Scientist: The target is the small subunit of exodeoxyribonuclease 7 from a Myxococcales bacterium: MYIVTDEKSYETLMAELQECVGRLEAGSLGVEEALSLFEKGVGLSKEARQRLEGLEGRLERLLADGQVESLKVEETQ

The starting minibinder, 91 residues long, is: DSEKEAFKILVKAFEDLEKKAEEVAKDKKNDEDSEDIPEAIKALRKIADKFEKRAIKIQKSSDSGKQKRKAEQLELLIKLIGAMAAILLNQ

Backbone model:
Amino acid sequence: MYIVTDEKSYETLMAELQECVGRLEAGSLGVEEALSLFEKGVGLSKEARQRLEGLEGRLERLLADGQVESLKVEETQ
Amino acid sequence: DSEKEAFKILVKAFEDLEKKAEEVAKDKKNDEDSEDIPEAIKALRKIADKFEKRAIKIQKSSDSGKQKRKAEQLELLIKLIGAMAAILLNQ
């Protein structure tokens, strides 16, 4: 039993990132709130990139069938 | 890998912004130190410019859905950086 898949999908991460951008663009935020939201957006962007790279690897493994062993190692980088 | 380097630069820029925001919060006490905010904005613009150049390069090669998704992610990141810079300019 692995706990590898409790993370958000690429599309969900991109939607949340777009929401962060919209909130920053709307203004009316104090600097502390804006920095907190900016930090969240940077993290979402990093996770979205990792999910995109993970999707490519998952598709490759689905085509190969039965080659599912080292997913946990690739997720850390 | 150029994407990993871009994220390292972004993280560093975020740390610099956090420092400058703390200094701005102290400005209420005694200051005329407007140079810190322009430097943070300048750093953000440098990073946004680097990401914009990469997004343009990816769009020019516009051959697969993979490259299109990478360009979309970079475009949103550039917008995020620009929005933060705009907030700092309005302080």

Where do they meet?

Colleague: Mostly along binder helix 3. Its Leu76, Leu80 and Met84 lie against a largely hydrophobic helical surface that includes target Met14, Leu17, Leu24 and Phe38, while binder Arg69 and Gln73 hydrogen-bond to target Tyr10 and Ser45, respectively. Every structure and effect here is computed, with nothing measured.

Scientist: Would one expect L44M to weaken predicted binding?

Colleague: No, comparable binding is predicted. Leucine or methionine at this helix 2 position only grazes target Phe38, so the start remains the baseline.

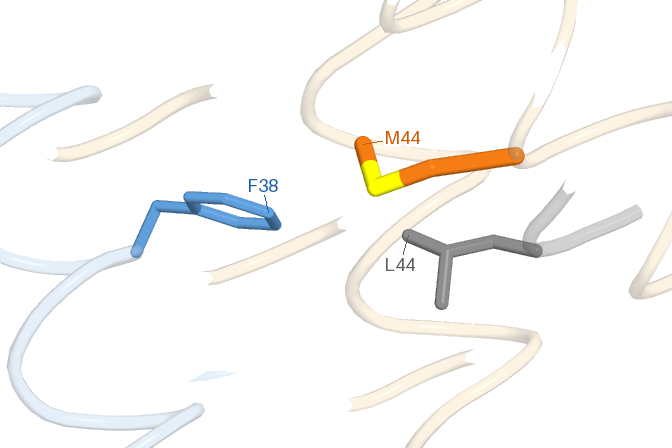
L44M beside target Phe38, the old binder overlaid on the new pose, with old side chains gray, new ones orange and target residues blue. Dashes in these pictures mark polar contacts in a single prediction; only those that persist from model to model count as bonds in the text.

Scientist: Is predicted binding preserved with L76H+L80S+M84Q+Q91V?

Colleague: No, it's reduced, and no reliable pose emerges. Binder Leu76, Leu80 and Met84 cover the hydrophobic surface, and Gln91 meets target Val31. Polar replacements for the first three probably suit that surface poorly, though no change is isolated.

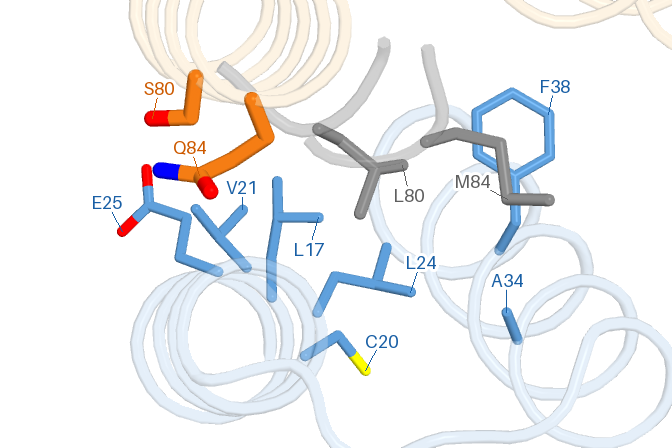
L80S and M84Q overlaid on the earlier pose, near target Val21, Leu24 and Phe38.

Scientist: Judge L44M+K57D+Q73T: does predicted binding drop?

Colleague: No, it climbs, making this the baseline. Binder Gln73 hydrogen-bonds to target Ser45 and touches Arg49; the shorter threonine bonds to Tyr10 instead, staying against Met14 and Ser45. Binder Met44 now rests on target Phe38, while position 57 has no steady contact either way. Since L44M alone is neutral, the gain presumably needs at least one of the others.

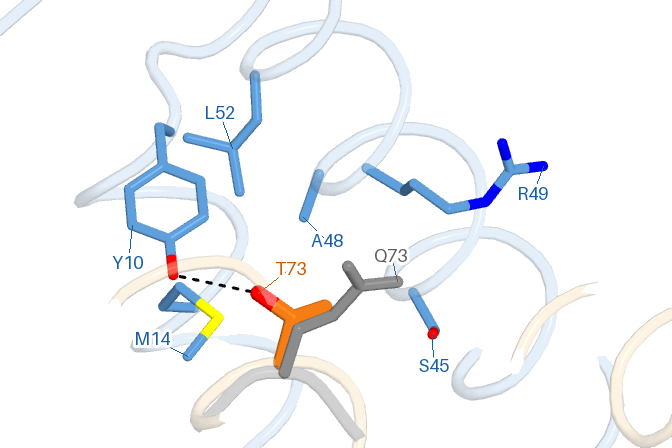
Q73T among target Tyr10, Met14, Ser45 and Arg49.

Scientist: Should I expect A21Y+R69H+L88A to boost binding?

Colleague: No, expect a steep decline, with no dependable pose. In the baseline, binder Ala21 touches target Val42, Leu88 grazes Val31, and Arg69 makes a backbone hydrogen bond with Tyr10, lies against Tyr10 and Leu52, and pairs with Glu11. Crowding by tyrosine or loss of arginine's reach could be responsible.

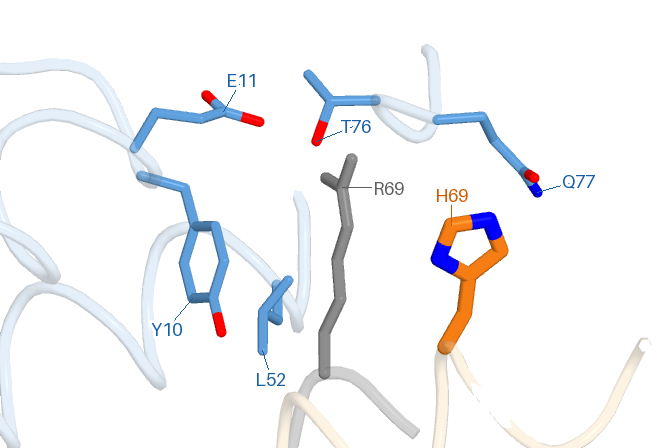
R69H overlaid on the earlier pose, near target Tyr10, Glu11 and Leu52.

Scientist: With E22P, would the modelled binder hold on more firmly?

Colleague: No, less firmly. Binder Glu22 loses its salt bridge to target Lys46, and proline may distort helix 1. The pose shifts, and although binder Lys70 gains a bridge to target Glu56, the baseline stands.

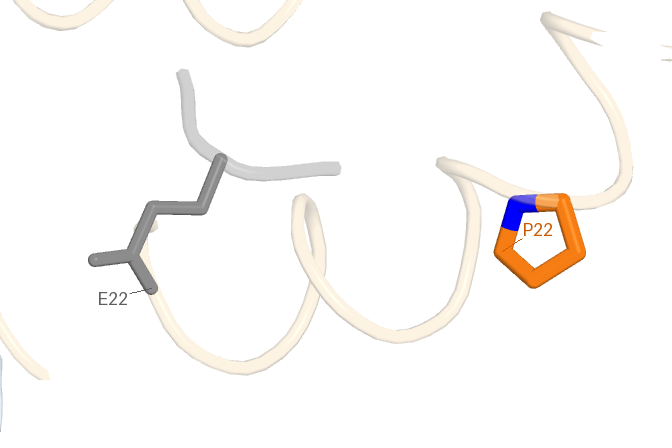
E22P with the old binder overlaid on the new pose and no target residue close enough to draw.

Scientist: Would one expect R69Y alone to lower predicted binding?

Colleague: Yes, binding is predicted to be much weaker, and the pose becomes uncertain. A rigid ring probably cannot follow arginine's path between target Tyr10 and Leu52.

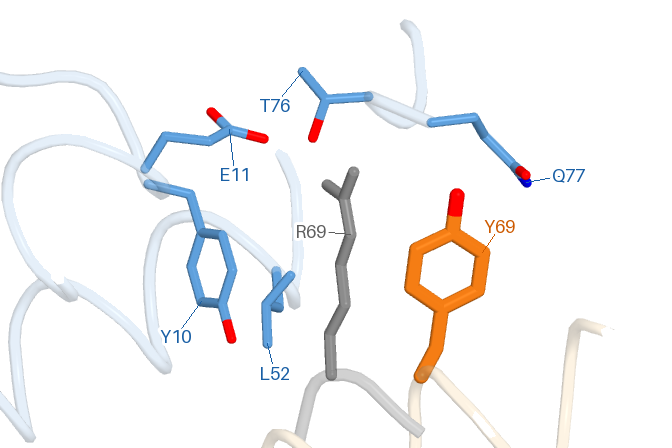
R69Y overlaid on the earlier pose, beside target Tyr10, Glu11 and Leu52.

Scientist: Does predicted binding survive E39K+R54I+I81T+I87V?

Colleague: It survives and improves, so all four enter the baseline. Binder Ile54 reaches target Arg49, where arginine had no steady contact and might have been repelled. Binder Thr81 keeps target Phe38, Val87 keeps Ala34 but loses Leu24, and Lys39 has no steady partner. The pose shifts, bringing binder Ala40 and Ile47 onto target Leu35 and Val42, so credit is hard to assign.

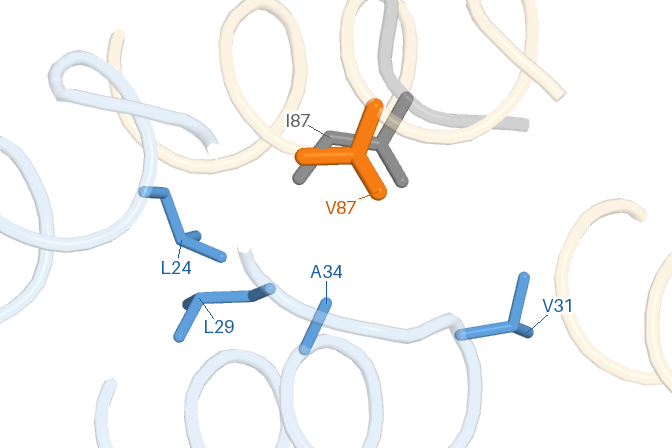
I87V near target Leu24, Val31 and Ala34.

Scientist: Judge R69K: does computed binding fall?

Colleague: No, it holds steady, and the baseline keeps arginine. Lysine retains the backbone hydrogen bond and the contacts with target Tyr10 and Leu52. It loses the Glu11 salt bridge, which therefore seems dispensable.

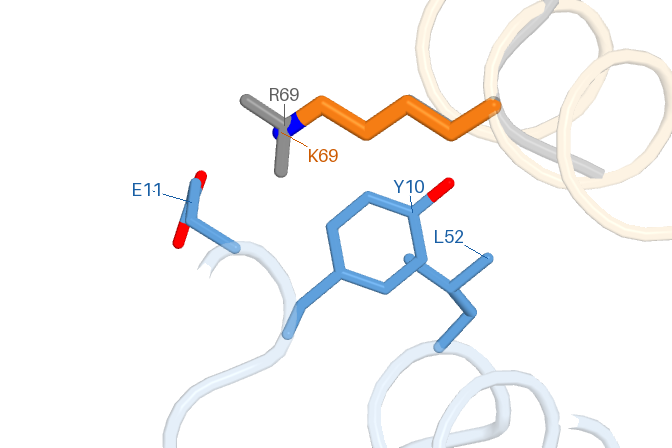
R69K beside target Tyr10, Glu11 and Leu52.

Scientist: Should I expect a boost from I54A?

Colleague: No, expect a large decline. Alanine loses target Arg49, the pose shifts, and binder Leu77, Thr81 and Met84 lose contact with target Val42, Phe38 and Leu24, respectively. Isoleucine's bulk may help seat the whole binder.

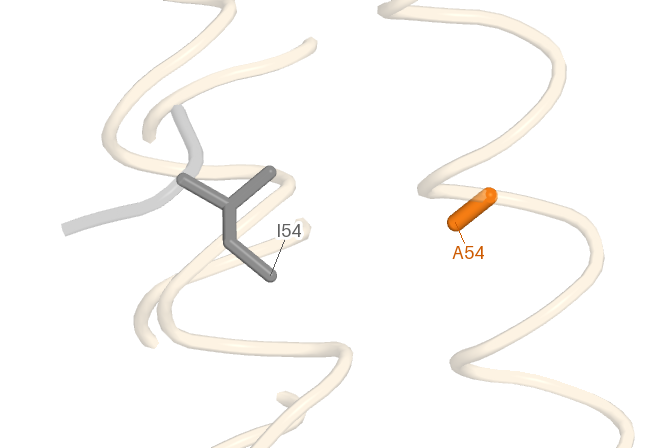
I54A with the old binder overlaid on the new pose and no target residue within drawing range.

Scientist: Would D33L give a firmer predicted hold?

Colleague: Yes, firmer, and it joins the baseline. Aspartate at this helix 2 position has no steady partner, whereas leucine meets target Val31, plausibly extending the hydrophobic interface. Binder Lys79 also gains contact with target Val21.

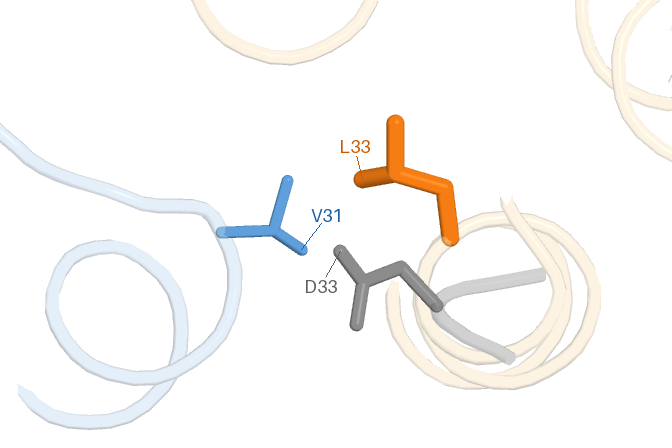
D33L near target Val31, with the old binder overlaid on the new pose.

Scientist: On this baseline, would one expect R69K to weaken modelled binding?

Colleague: No, similar binding is predicted, and arginine stays. Lysine again keeps target Tyr10 and Leu52 without Glu11. Binder Lys66 also loses target Leu55, and Lys70 its bridge to Glu56, at little apparent cost.

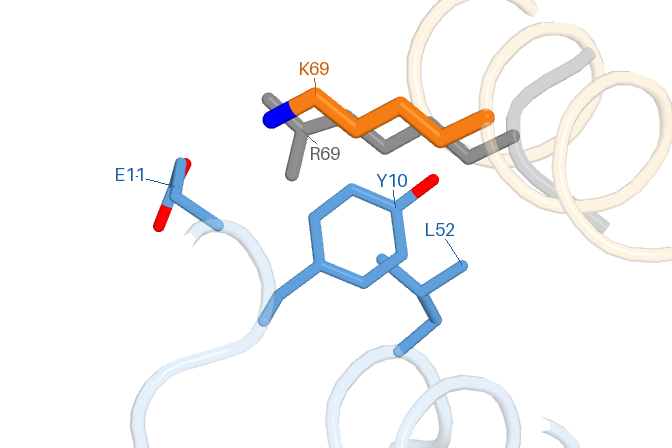
R69K with target Tyr10, Glu11 and Leu52.

Scientist: Is modelled binding preserved with R69Y+T73I+L76K+L80F?

Colleague: No, it's greatly reduced, without a trustworthy pose. R69Y could suffice, given its earlier result. In addition, binder Ile73 lacks the hydroxyl for bonding to target Tyr10, Lys76 brings charge toward Met14 and Leu17, and Phe80 may overfill leucine's pocket.

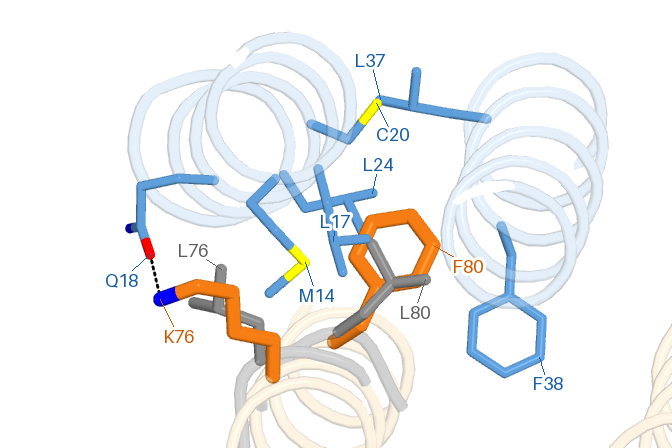
L80F and L76K near target Met14, Leu17, Leu24 and Phe38.

Scientist: Judge E72S: does predicted binding drop?

Colleague: No, it stays level, as does the baseline. Both side chains merely brush target Tyr10 and Met14, suggesting a peripheral position, though binder Lys66 loses target Leu55.

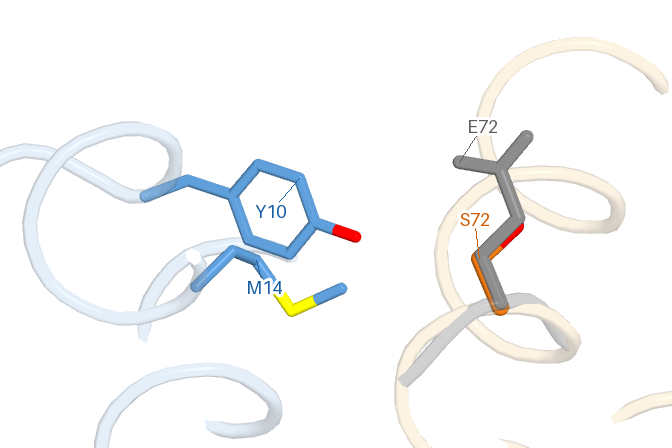
E72S beside target Tyr10 and Met14.

Scientist: Should I expect D36I+K39W+I54E+S62R to help binding?

Colleague: No, expect a sharp decline. Binder Ile36 keeps target Val31, Trp39 keeps Leu35 and adds Glu39, Glu54 gains a salt bridge to Arg49, and position 62 stays unengaged. But binder Ala40, Lys66 and Leu88 lose target Leu35, Leu55 and Val31, respectively. That lost packing may outweigh the additions.

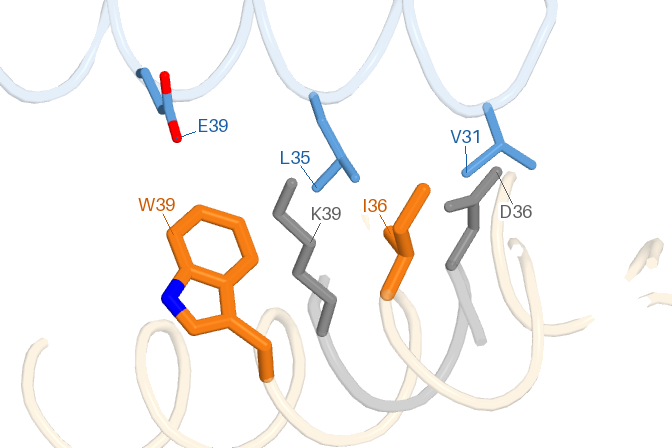
K39W and D36I near target Val31, Leu35 and Glu39.

Scientist: Would A43R+I54E+K66I+K70D tighten the predicted grip?

Colleague: No, it loosens greatly. Binder Arg43 pairs with target Glu39, and Glu54 and Asp70 with Arg49. However, position 70 gives up target Glu56, position 66 moves from Leu55 and Glu56 to Leu52, and contacts with Val31 and Leu35 are lost. I54E is shared with the previous round, making it a suspect without proving it responsible.

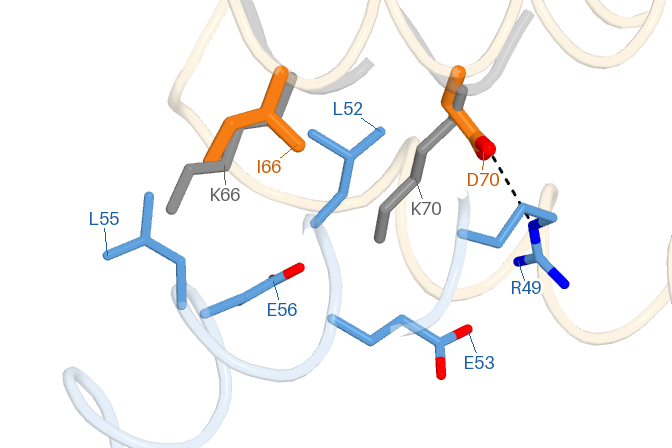
K66I and K70D near target Arg49, Leu52, Leu55 and Glu56.

Scientist: Would one expect poorer computed binding with M44F+S64P+R69K+L88I?

Colleague: Yes, poorer binding is predicted. Binder Phe44 only skims target Phe38, Ile88 loses Val31, and position 64 touches nothing steadily. Lys69 drops target Glu11, and binder Lys70 drops Glu56. R69K alone is neutral, so the reduced hydrophobic contact is a plausible cause.

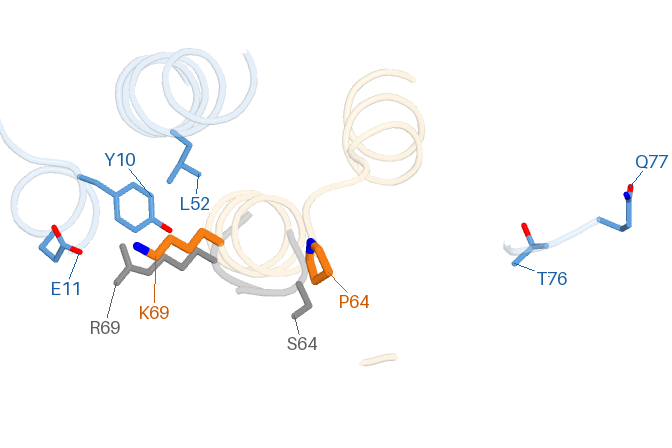
R69K and S64P with target Tyr10, Glu11 and Leu52.

Scientist: Is predicted binding preserved with K28T+K60R+S64P+R69M?

Colleague: Yes, essentially preserved, leaving the baseline unchanged. The first three positions make no steady target contact. Uncharged Met69 keeps the backbone hydrogen bond and the contacts with target Tyr10 and Leu52, suggesting that a long, flexible chain matters more here than charge.

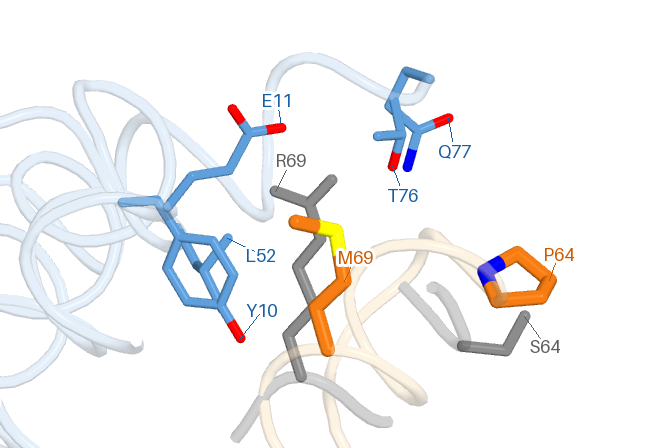
R69M and S64P with target Tyr10, Glu11 and Leu52.

Scientist: Judge K66I alone: does computed binding drop?

Colleague: No, it climbs, giving a new baseline. Isoleucine gives up lysine's hydrogen bond to the backbone of target Leu55 but stays against Leu55 and Glu56, and binder Asp63 gains target Leu59. A nonpolar side chain seems to suit this leucine-rich patch, a benefit hidden in the earlier combination.

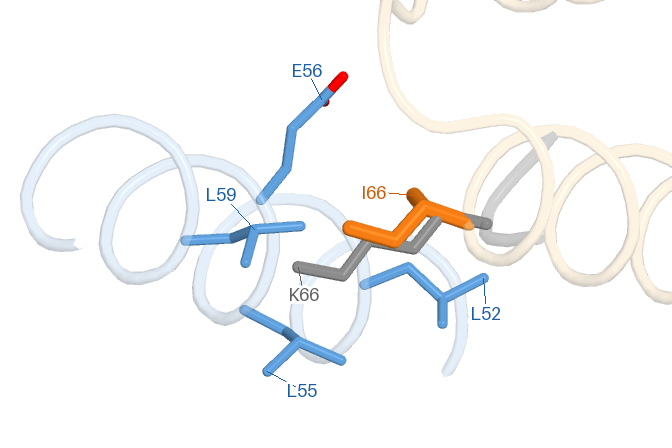
K66I among target Leu52, Leu55, Glu56 and Leu59.

Scientist: Should I expect K70V to boost binding?

Colleague: No, expect a large decline. Lysine lies along target Leu52 and pairs with Glu56; valine hardly reaches the former and cannot pair with the latter. The pose shifts, and binder Lys39 and Ala40 leave target Leu35. An earlier R69K variant loses the Glu56 bridge at little cost, so lysine's length may matter as well as its charge.

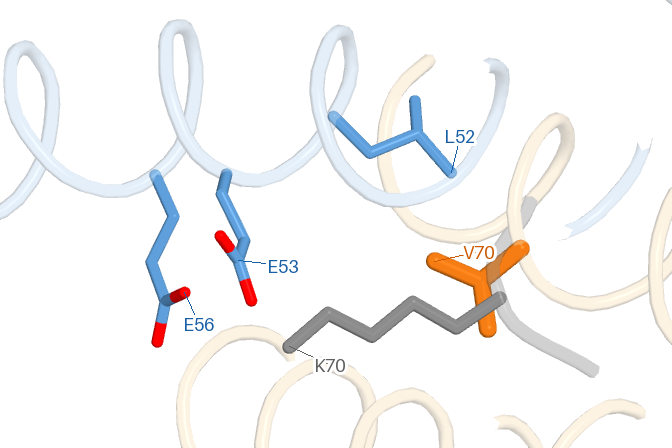
K70V near target Leu52, Glu53 and Glu56.

Scientist: Which design comes out best overall?

Colleague: The one carrying D33L+E39K+L44M+R54I+K57D+K66I+Q73T+I81T+I87V, predicted to bind far better than the start, with a confidently modelled interface: DSEKEAFKILVKAFEDLEKKAEEVAKDKKNDELSEDIPKAIKAMRKIADKFEKIAIDIQKSSDSGIQKRKAETLELLIKLTGAMAAVLLNQ

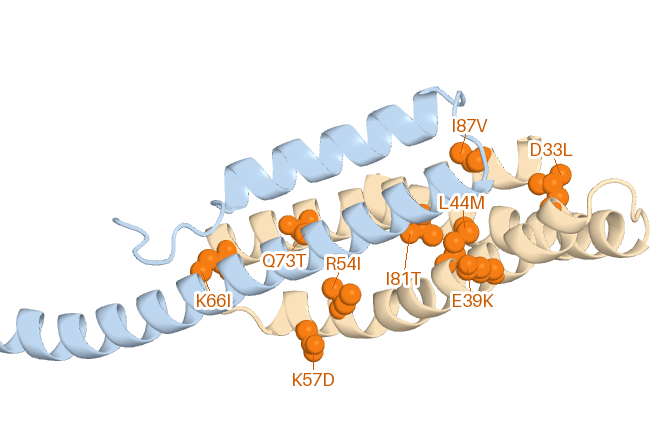
The final complex, with the target pale blue, the binder pale orange and side chains that differ from the start as orange spheres.

Scientist: What does this target want from a binder?

Colleague: The predictions favor a nonpolar stripe on helix 3, with binder Leu76, Leu80 and Met84 covering target Met14, Leu17, Val21, Leu24 and Phe38. Binder Thr73 offers a hydrogen bond to target Tyr10, and Met44 and Ile47 add cover from helix 2.

Single changes make the clearest case. They favor binder Ile54 against target Arg49, Ile66 against Leu55, and Lys70 reaching across Leu52 to Glu56. Leucine is also favored at binder position 33, although its Val31 contact is not steady in the final model. Position 69 appears to need a long, flexible side chain, with arginine, lysine and methionine all accommodated.

The predictions argue against tyrosine at 69, shortening 54 or 70, proline at 22 and, less certainly, polar residues in the hydrophobic stripe. Nor do they favor trading packing for extra salt bridges.